# A nanobody against a 3-hydroxyisobutyrate dehydrogenase-like domain

The target is a 3-hydroxyisobutyrate dehydrogenase-like NAD-binding domain-containing protein from Halomonadaceae.

Target sequence: MTRMTALLDAICTQHLHVGDAGCGHAAALASDYLHAAHLITTAEAVAMAYRAGVTPQACIDAINLGAGRSAVSEVNFPRWVLPGRYDSGISTGQLRRDLRLARSFVTTLNLPEGLMKAVFERCQPPELCPADEDDLHHLCDRWLSRVPAQLRPPRLTETRAPGS

Starting nanobody, numbered sequentially along the chain: QVQLVESGGSLVQPGGSLRLSCAASGRTSSLYAVGWFRQAPGKEREFVAAIRWSGSYTNYADSAKGRFTLSRDNTKNTVYLQMNSLKPDDTAVYYCAAQEKKGAWWNEDMYDYWGQGTQVTVSS

In silico complex, binder last:
């Protein structure tokens, strides 16, 4: 169980106890969907702003001052995506599994999938998507490989170490 | 240790094709990805394409997409960059690079080993 799921379970009241396990899992699946959606849409937005002359760093800074802010824009992009250090410990396969569960749950509730289907499809192979064992931030490479080097975060040349 | 040797760079006419090779030797089983970068005179080095060492998963820069194809020969520890419909703007020194640590394929700082480069010139 994730830290978010444990927190959401603590928020659920006695009045929801009959569906308590469902309440906590439902909220966790909603959170997982948003995490995936934010990752994909933030990457698209950064690429869009770049083509209009805005650096990825400036774009993320602007997003974090407004309504587009999310944990992805505040944490994932500054920490892993913009520097290109994909060592988060979270795999693409984990994200895909969480989305499959969310889609199944939506079907069980007789709700249309809507945008969730598109988010899931962006995370799937064909051969251009990263493998399940790869860090999930590789999903952003499709969009960020379209950004020329002069508009990416500065290289860490003064701290450039040989492999270790 | 891993050593990378590029080959295949030459002078070609616009619209022509060229195939670059990157032969990897040493402890190649530790590699995660192999990529190609290029540097034109007076410009910063830029990402061209990369392939997962263990498979066929690839990623291309916009300048390469649709014209360049990256492939790997599993039996020869060699990665090939097939370049078609070449333009004068493709003139550059092309570098092969290999990554052991996990990182963005477009970020040259995430590559642990580099070849010495091979010159591609597209001129009429």

All structures and outcomes here are predictions from a structural model, plausible but untested by experiment.

## CDR2, CDR3 and the target's loops

How does the starting design respond to Arg52Lys, Ala104Ser and Met110Asp together?

Prediction: The combination is computed to be unfavorable, and the mutant cannot be placed reliably on the target. In the parent, Arg52 in CDR2 forms salt bridges with the target's Glu133 and Asp134. In CDR3, Ala104 rests against the target's Gly84 and Tyr86, and Met110 against Gly84 and Arg85. A shorter cation or added polarity could disturb these contacts, but no single mutation can be blamed.

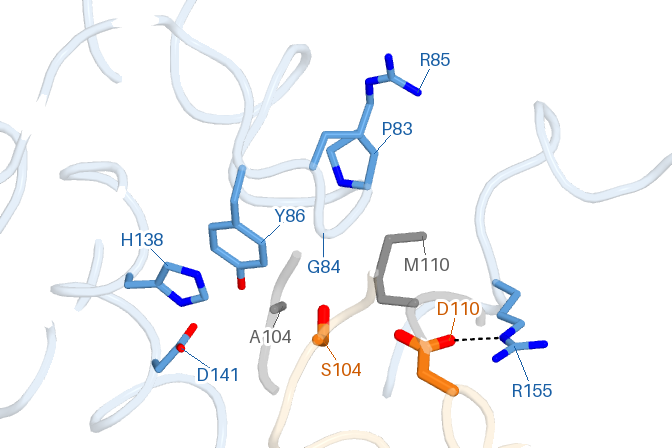
Ala104Ser and Met110Asp near the target's Gly84, Arg85 and Tyr86, with old side chains gray, new ones orange and target residues blue. Each close-up shows one of several predicted models, with close polar atoms joined by dashes; only those that persist from model to model count as bonds in the text.

What does Tyr57Ile do in CDR2?

Prediction: It is computed to be neutral, so the parent stays. Tyrosine lies against the target's Glu127, Cys129 and Pro130, while isoleucine meets Cys129 and Ala131. Elsewhere, the binder's Asp109 loses its salt bridge to the target's Arg155. Either hydrophobic shape seems able to cover this loop.

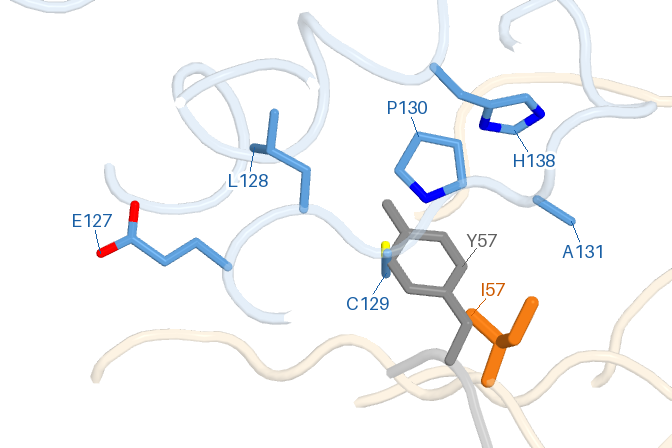
Tyr57Ile beside the target's loop from Glu127 to Ala131.

What follows from Gly103Ser in CDR3?

Prediction: The computed effect is unfavorable. Gly103 only grazes the target's Gly84, Tyr86 and His138, and the mutant has no dependable binding pose. Such light contacts do not explain the result, though glycine's flexibility may help shape this parent's CDR3.

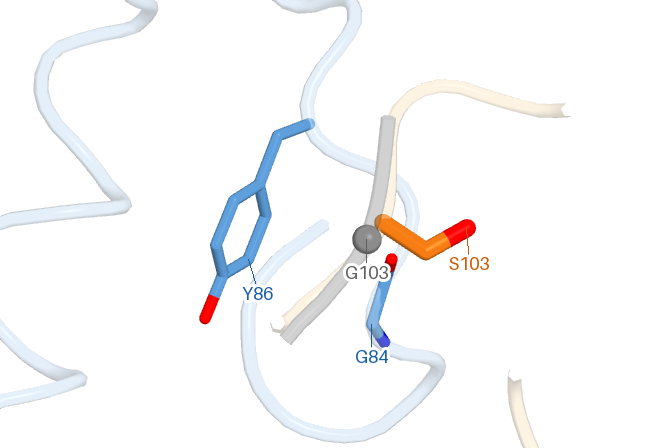
Gly103Ser near the target's Gly84 and Tyr86.

How does Ala104Leu fare, next along CDR3?

Prediction: Leucine is computed to be unfavorable, leaving the docking uncertain. Ala104 sits against the target's Gly84 and Tyr86, and its backbone hydrogen-bonds to that of Gly84. Such a bond requires the chains to come close, so a bulky side chain may push them apart.

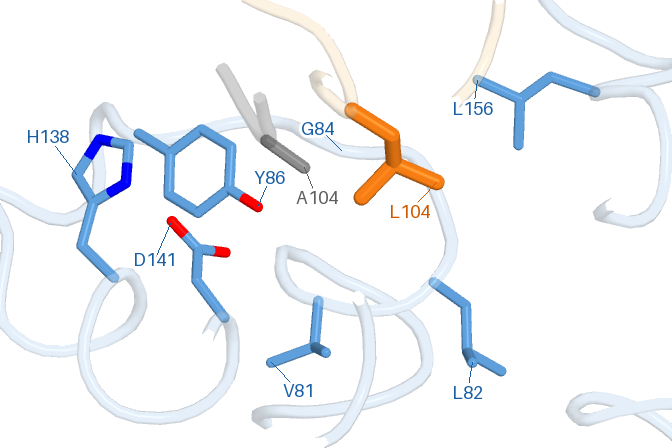
Ala104Leu among the target's Val81, Leu82, Gly84 and Tyr86.

What is the effect of Thr58Ile in CDR2?

Prediction: The mutation is computed to make little difference and is not kept. Threonine brushes the target's Glu127 and Leu128, and isoleucine brushes only Glu127. Trading a hydroxyl for hydrocarbon probably matters little with so slight a hold on the target.

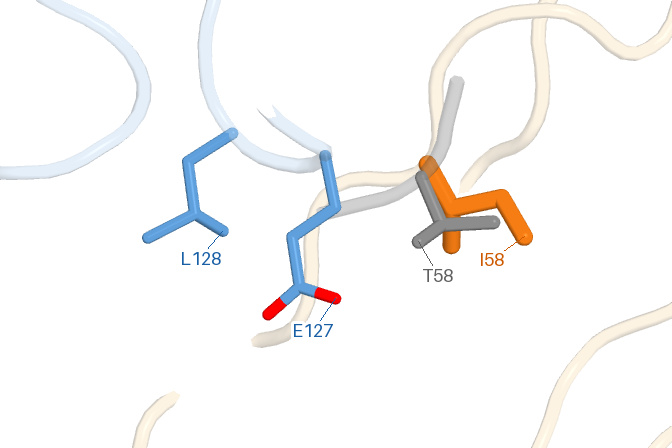
Thr58Ile near the target's Glu127 and Leu128.

## Around the target's Asp134, His138 and Tyr86

What happens with Tyr32Ser, Arg52Tyr and Trp105Phe combined?

Prediction: This mutant is computed to be unfavorable, with no trustworthy arrangement of the complex. The parent's Tyr32, in CDR1, hydrogen-bonds to the target's Asp134 and His138, Arg52 pairs with Glu133 and Asp134, and Trp105 in CDR3 leans on His138. Serine has less reach, tyrosine lacks the positive charge and phenylalanine offers a smaller ring. All act on one patch, and their effects cannot be separated.

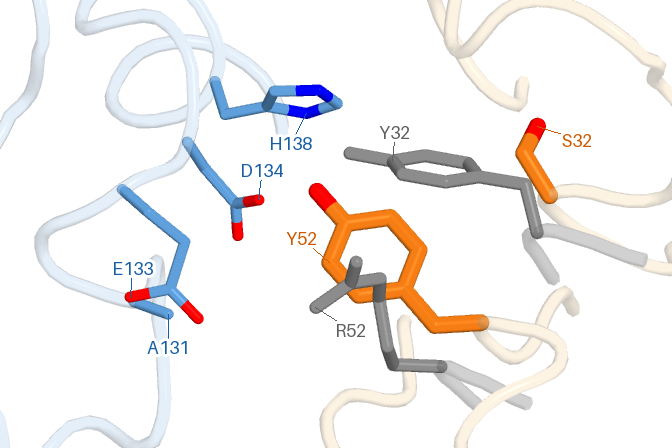
Arg52Tyr and Tyr32Ser near the target's Glu133, Asp134 and His138.

What comes of Gly103Lys?

Prediction: Like serine, lysine is computed to be unfavorable. The glycine's faint contacts with the target's Gly84, Tyr86 and His138 give way to an uncertain pose. Since a small neutral residue and a long charged one fare alike in this parent, charge alone is an unlikely explanation.

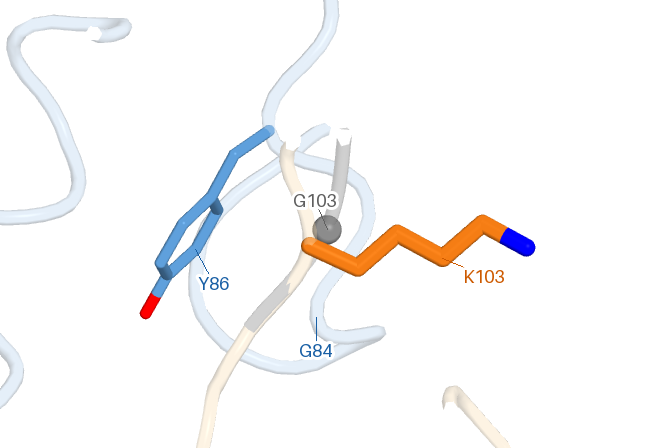
Gly103Lys near the target's Gly84 and Tyr86.

How does Arg52Glu affect the design?

Prediction: Reversing the charge is computed to be unfavorable, and no convincing complex emerges. Glutamate cannot make arginine's salt bridges to the target's Glu133 and Asp134, and would be expected to repel both. This mutation isolates position 52 and suggests that the acidic patch prefers a positive partner. Whether lysine would serve is unresolved, as it appears only alongside other mutations.

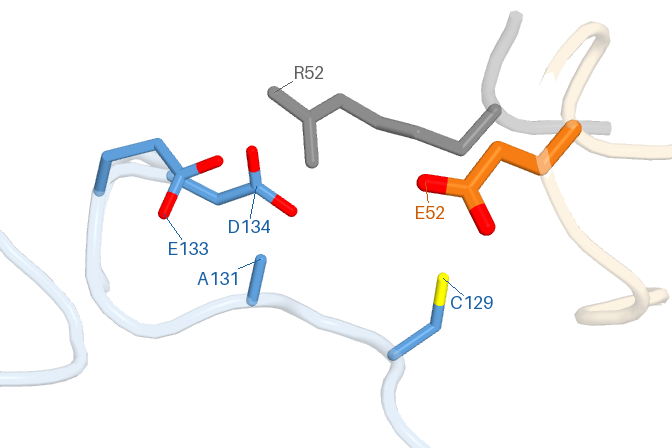
Arg52Glu facing the target's Glu133 and Asp134.

What do Tyr32Phe, Ser56Asp and Gly103Ala do as a set?

Prediction: Together they are computed to be unfavorable, and the nanobody's position is left in doubt. Phenylalanine lacks the hydroxyl that Tyr32 can offer the target's Asp134 and His138. Ser56 in CDR2 skims the target's Glu127, so aspartate could bring like charges together. Alanine alters a glycine already sensitive in this parent. Any of these could contribute.

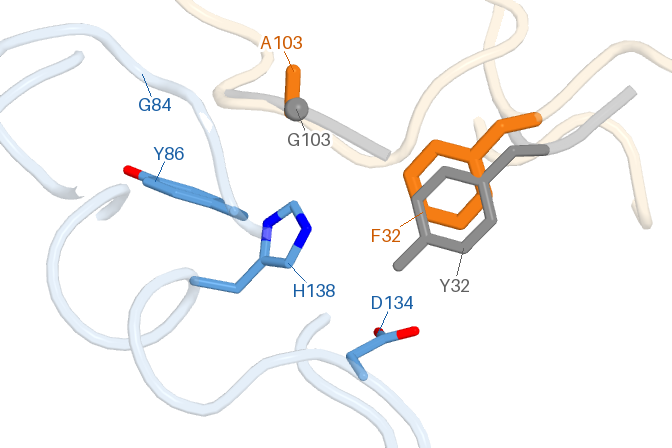
Tyr32Phe and Gly103Ala with the target's Gly84, Tyr86, Asp134 and His138.

## The target's Arg155, the helix at Ser145 and the turn at Pro83

What does Asp109Gln do in CDR3?

Prediction: Its computed effect is neutral, and the parent is retained. Aspartate forms a salt bridge with the target's Arg155, whereas glutamine only brushes Arg155 and Glu158. The binder's Asn59 meanwhile gains contact with the target's Asp141. The salt bridge appears dispensable, perhaps because water competes well for charges at an interface's edge.

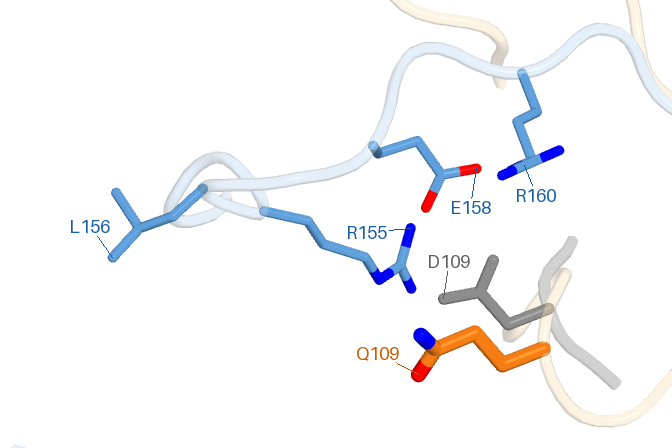
Asp109Gln near the target's Arg155 and Glu158.

How does the design respond to Asn59Phe in CDR2?

Prediction: Phenylalanine is computed to be favorable, and this mutant becomes the parent. Asparagine hydrogen-bonds to the target's Ser145, while the ring lies across Asp141, Arg142 and Ser145. Even charged helical residues have hydrocarbon stems, and covering them plausibly outweighs the lost bond.

The pose also shifts. The binder's Tyr57 gains a hydrogen bond to the backbone of the target's Cys129, and the binder's Lys102 pairs backbone to backbone with the target's Tyr86. The binder's Tyr32 loses its close packing with the target's Asp134. Some of the benefit may come from this resettling.

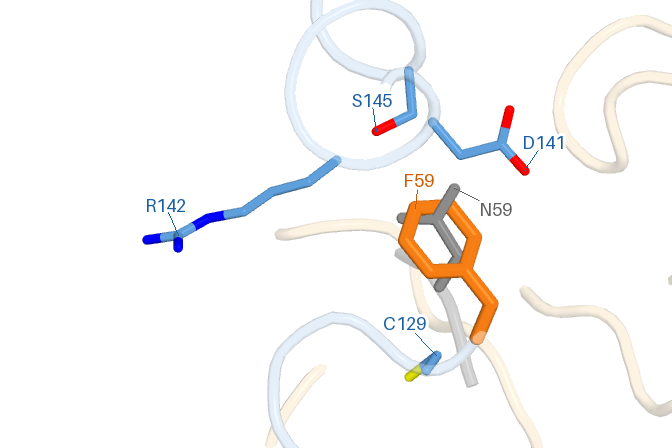
Asn59Phe against the target's Asp141, Arg142 and Ser145.

With Phe59 in place, what follows from Asn107Arg in CDR3?

Prediction: The mutation is computed to be favorable and is carried forward. Asparagine hydrogen-bonds to the backbone of the target's Pro83. Arginine bonds to the backbones of both Leu82 and Pro83 and also rests on Gly84. Its long reach and multiple donors likely suit the carbonyl oxygens of this turn. The gain comes even though the binder's Ala104 loses packing against the target's Gly84, and Asp109 loses its salt bridge to the target's Arg155.

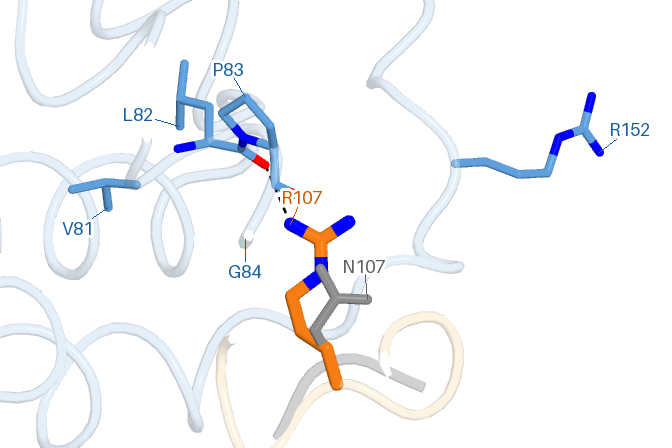
Asn107Arg beside the target's Leu82, Pro83 and Gly84.

## Across the face from the target's Gly84 to Ser145

What happens when Thr58Ile, Trp105Leu and Met110Leu are added together?

Prediction: The set is computed to be favorable, and all three pass into the new parent. Thr58 grazes the target's Cys129, while Ile58 makes no lasting contact. Trp105 lies against the target's Asp134 and His138, and Leu105 keeps only His138. Leu110 covers the target's Gly84 as methionine does.

Nearby, the binder's Tyr32 and Tyr57 close in on the target's His138, and Ser56 gains a hydrogen bond to the target's Asp134. Tyr32 gives up its own bond to Asp134, and Arg52 its salt bridge to the target's Glu133. A smaller residue at 105 may let its neighbors settle around the histidine, but the credit belongs to the set. Thr58Ile alone is neutral in the starting design.

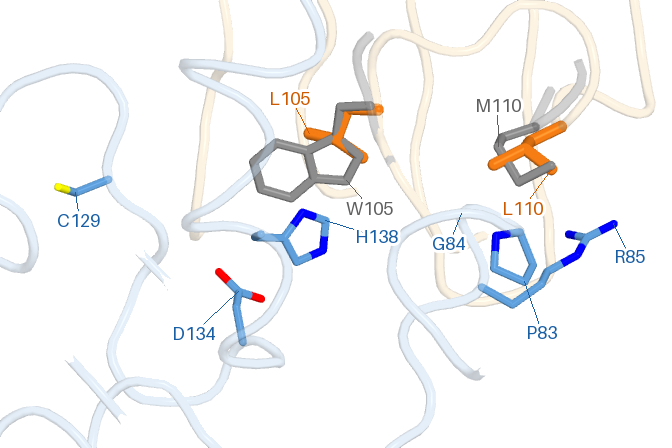
Met110Leu and Trp105Leu with the target's Gly84, Arg85, Asp134 and His138.

What is the result of Ser56Arg, Phe59Asn and Leu110Asp?

Prediction: This mutant is computed to be strongly unfavorable and has no reliable pose, so the parent stands. Arginine replaces the small serine that hydrogen-bonds to the target's Asp134. Asparagine removes the ring covering the target's Leu128, Asp141, Arg142 and Ser145, and aspartate puts a charge where leucine meets the target's Gly84. Undoing the favorable Asn59Phe probably contributes, though its share is unknown.

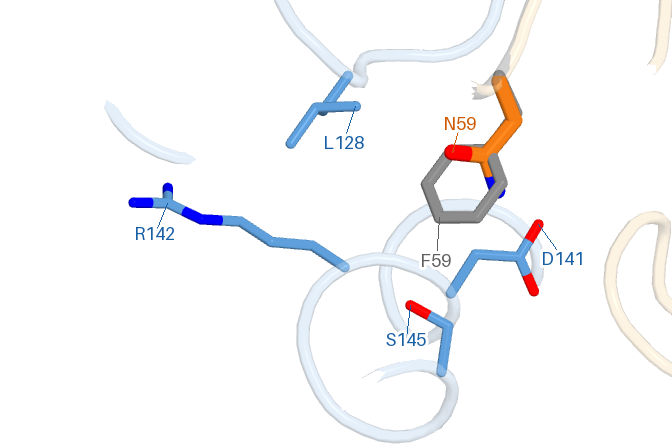
Phe59Asn, with the mutant laid onto the parent's pose, near the target's Leu128, Asp141, Arg142 and Ser145.

How does Gly103Asn fare in this parent?

Prediction: Asparagine is computed to be neutral and is not adopted. Like glycine, it only skims the target's Gly84, Arg85, Tyr86 and His138, while the binder's Ala104 regains packing against Gly84. Position 103 can therefore hold a side chain. The contacts do not show whether the contrast with serine and lysine comes from asparagine itself or from the changed parent.

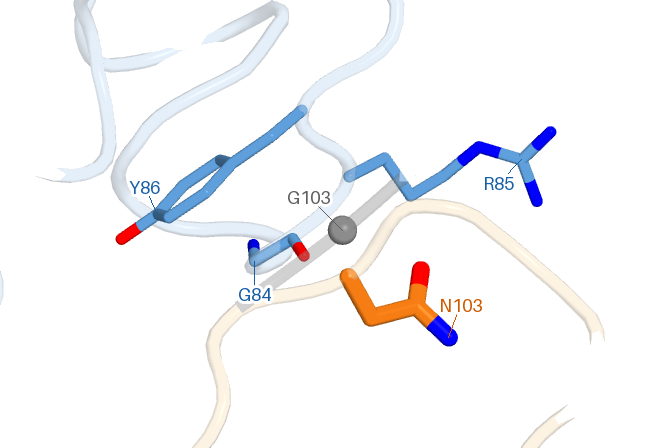
Gly103Asn near the target's Gly84, Arg85 and Tyr86.

## The whole interface

The best design carries Thr58Ile, Asn59Phe, Trp105Leu, Asn107Arg and Met110Leu. It is computed to be far more favorable than the start, although its interface is predicted with only moderate confidence.

Final sequence: QVQLVESGGSLVQPGGSLRLSCAASGRTSSLYAVGWFRQAPGKEREFVAAIRWSGSYIFYADSAKGRFTLSRDNTKNTVYLQMNSLKPDDTAVYYCAAQEKKGALWREDLYDYWGQGTQVTVSS

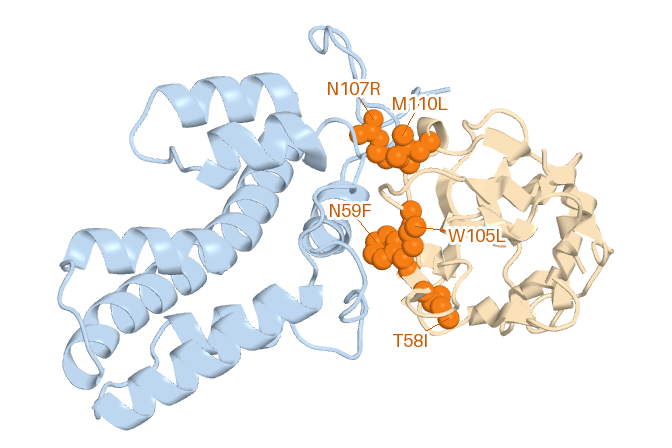
The final complex, with the target pale blue, the binder pale orange and side chains that differ from the start as orange spheres.

The predictions favor an aromatic ring at binder position 59, over the target's Leu128 and the helix bearing Asp141, Arg142 and Ser145. The binder's Trp106 also grips this helix throughout, though no mutant tests it. At the target's Leu82 to Tyr86 loop, they favor a long hydrogen-bond donor, arginine, at 107 and a small residue at 104, where the backbones pair.

The target's Asp134 is met by the binder's positive Arg52 and the hydroxyl of Ser56, and its His138 by Tyr32, Tyr57 and Leu105. Leucines at 105 and 110 are supported only as part of a set. Positions 57, 58 and 109 look more tolerant.

The predictions argue against a negative charge at 52 and bulk at 104. They also suggest caution with aspartate at 110, seen only in unfavorable combinations, and with replacing Gly103, where no substitution brings a gain.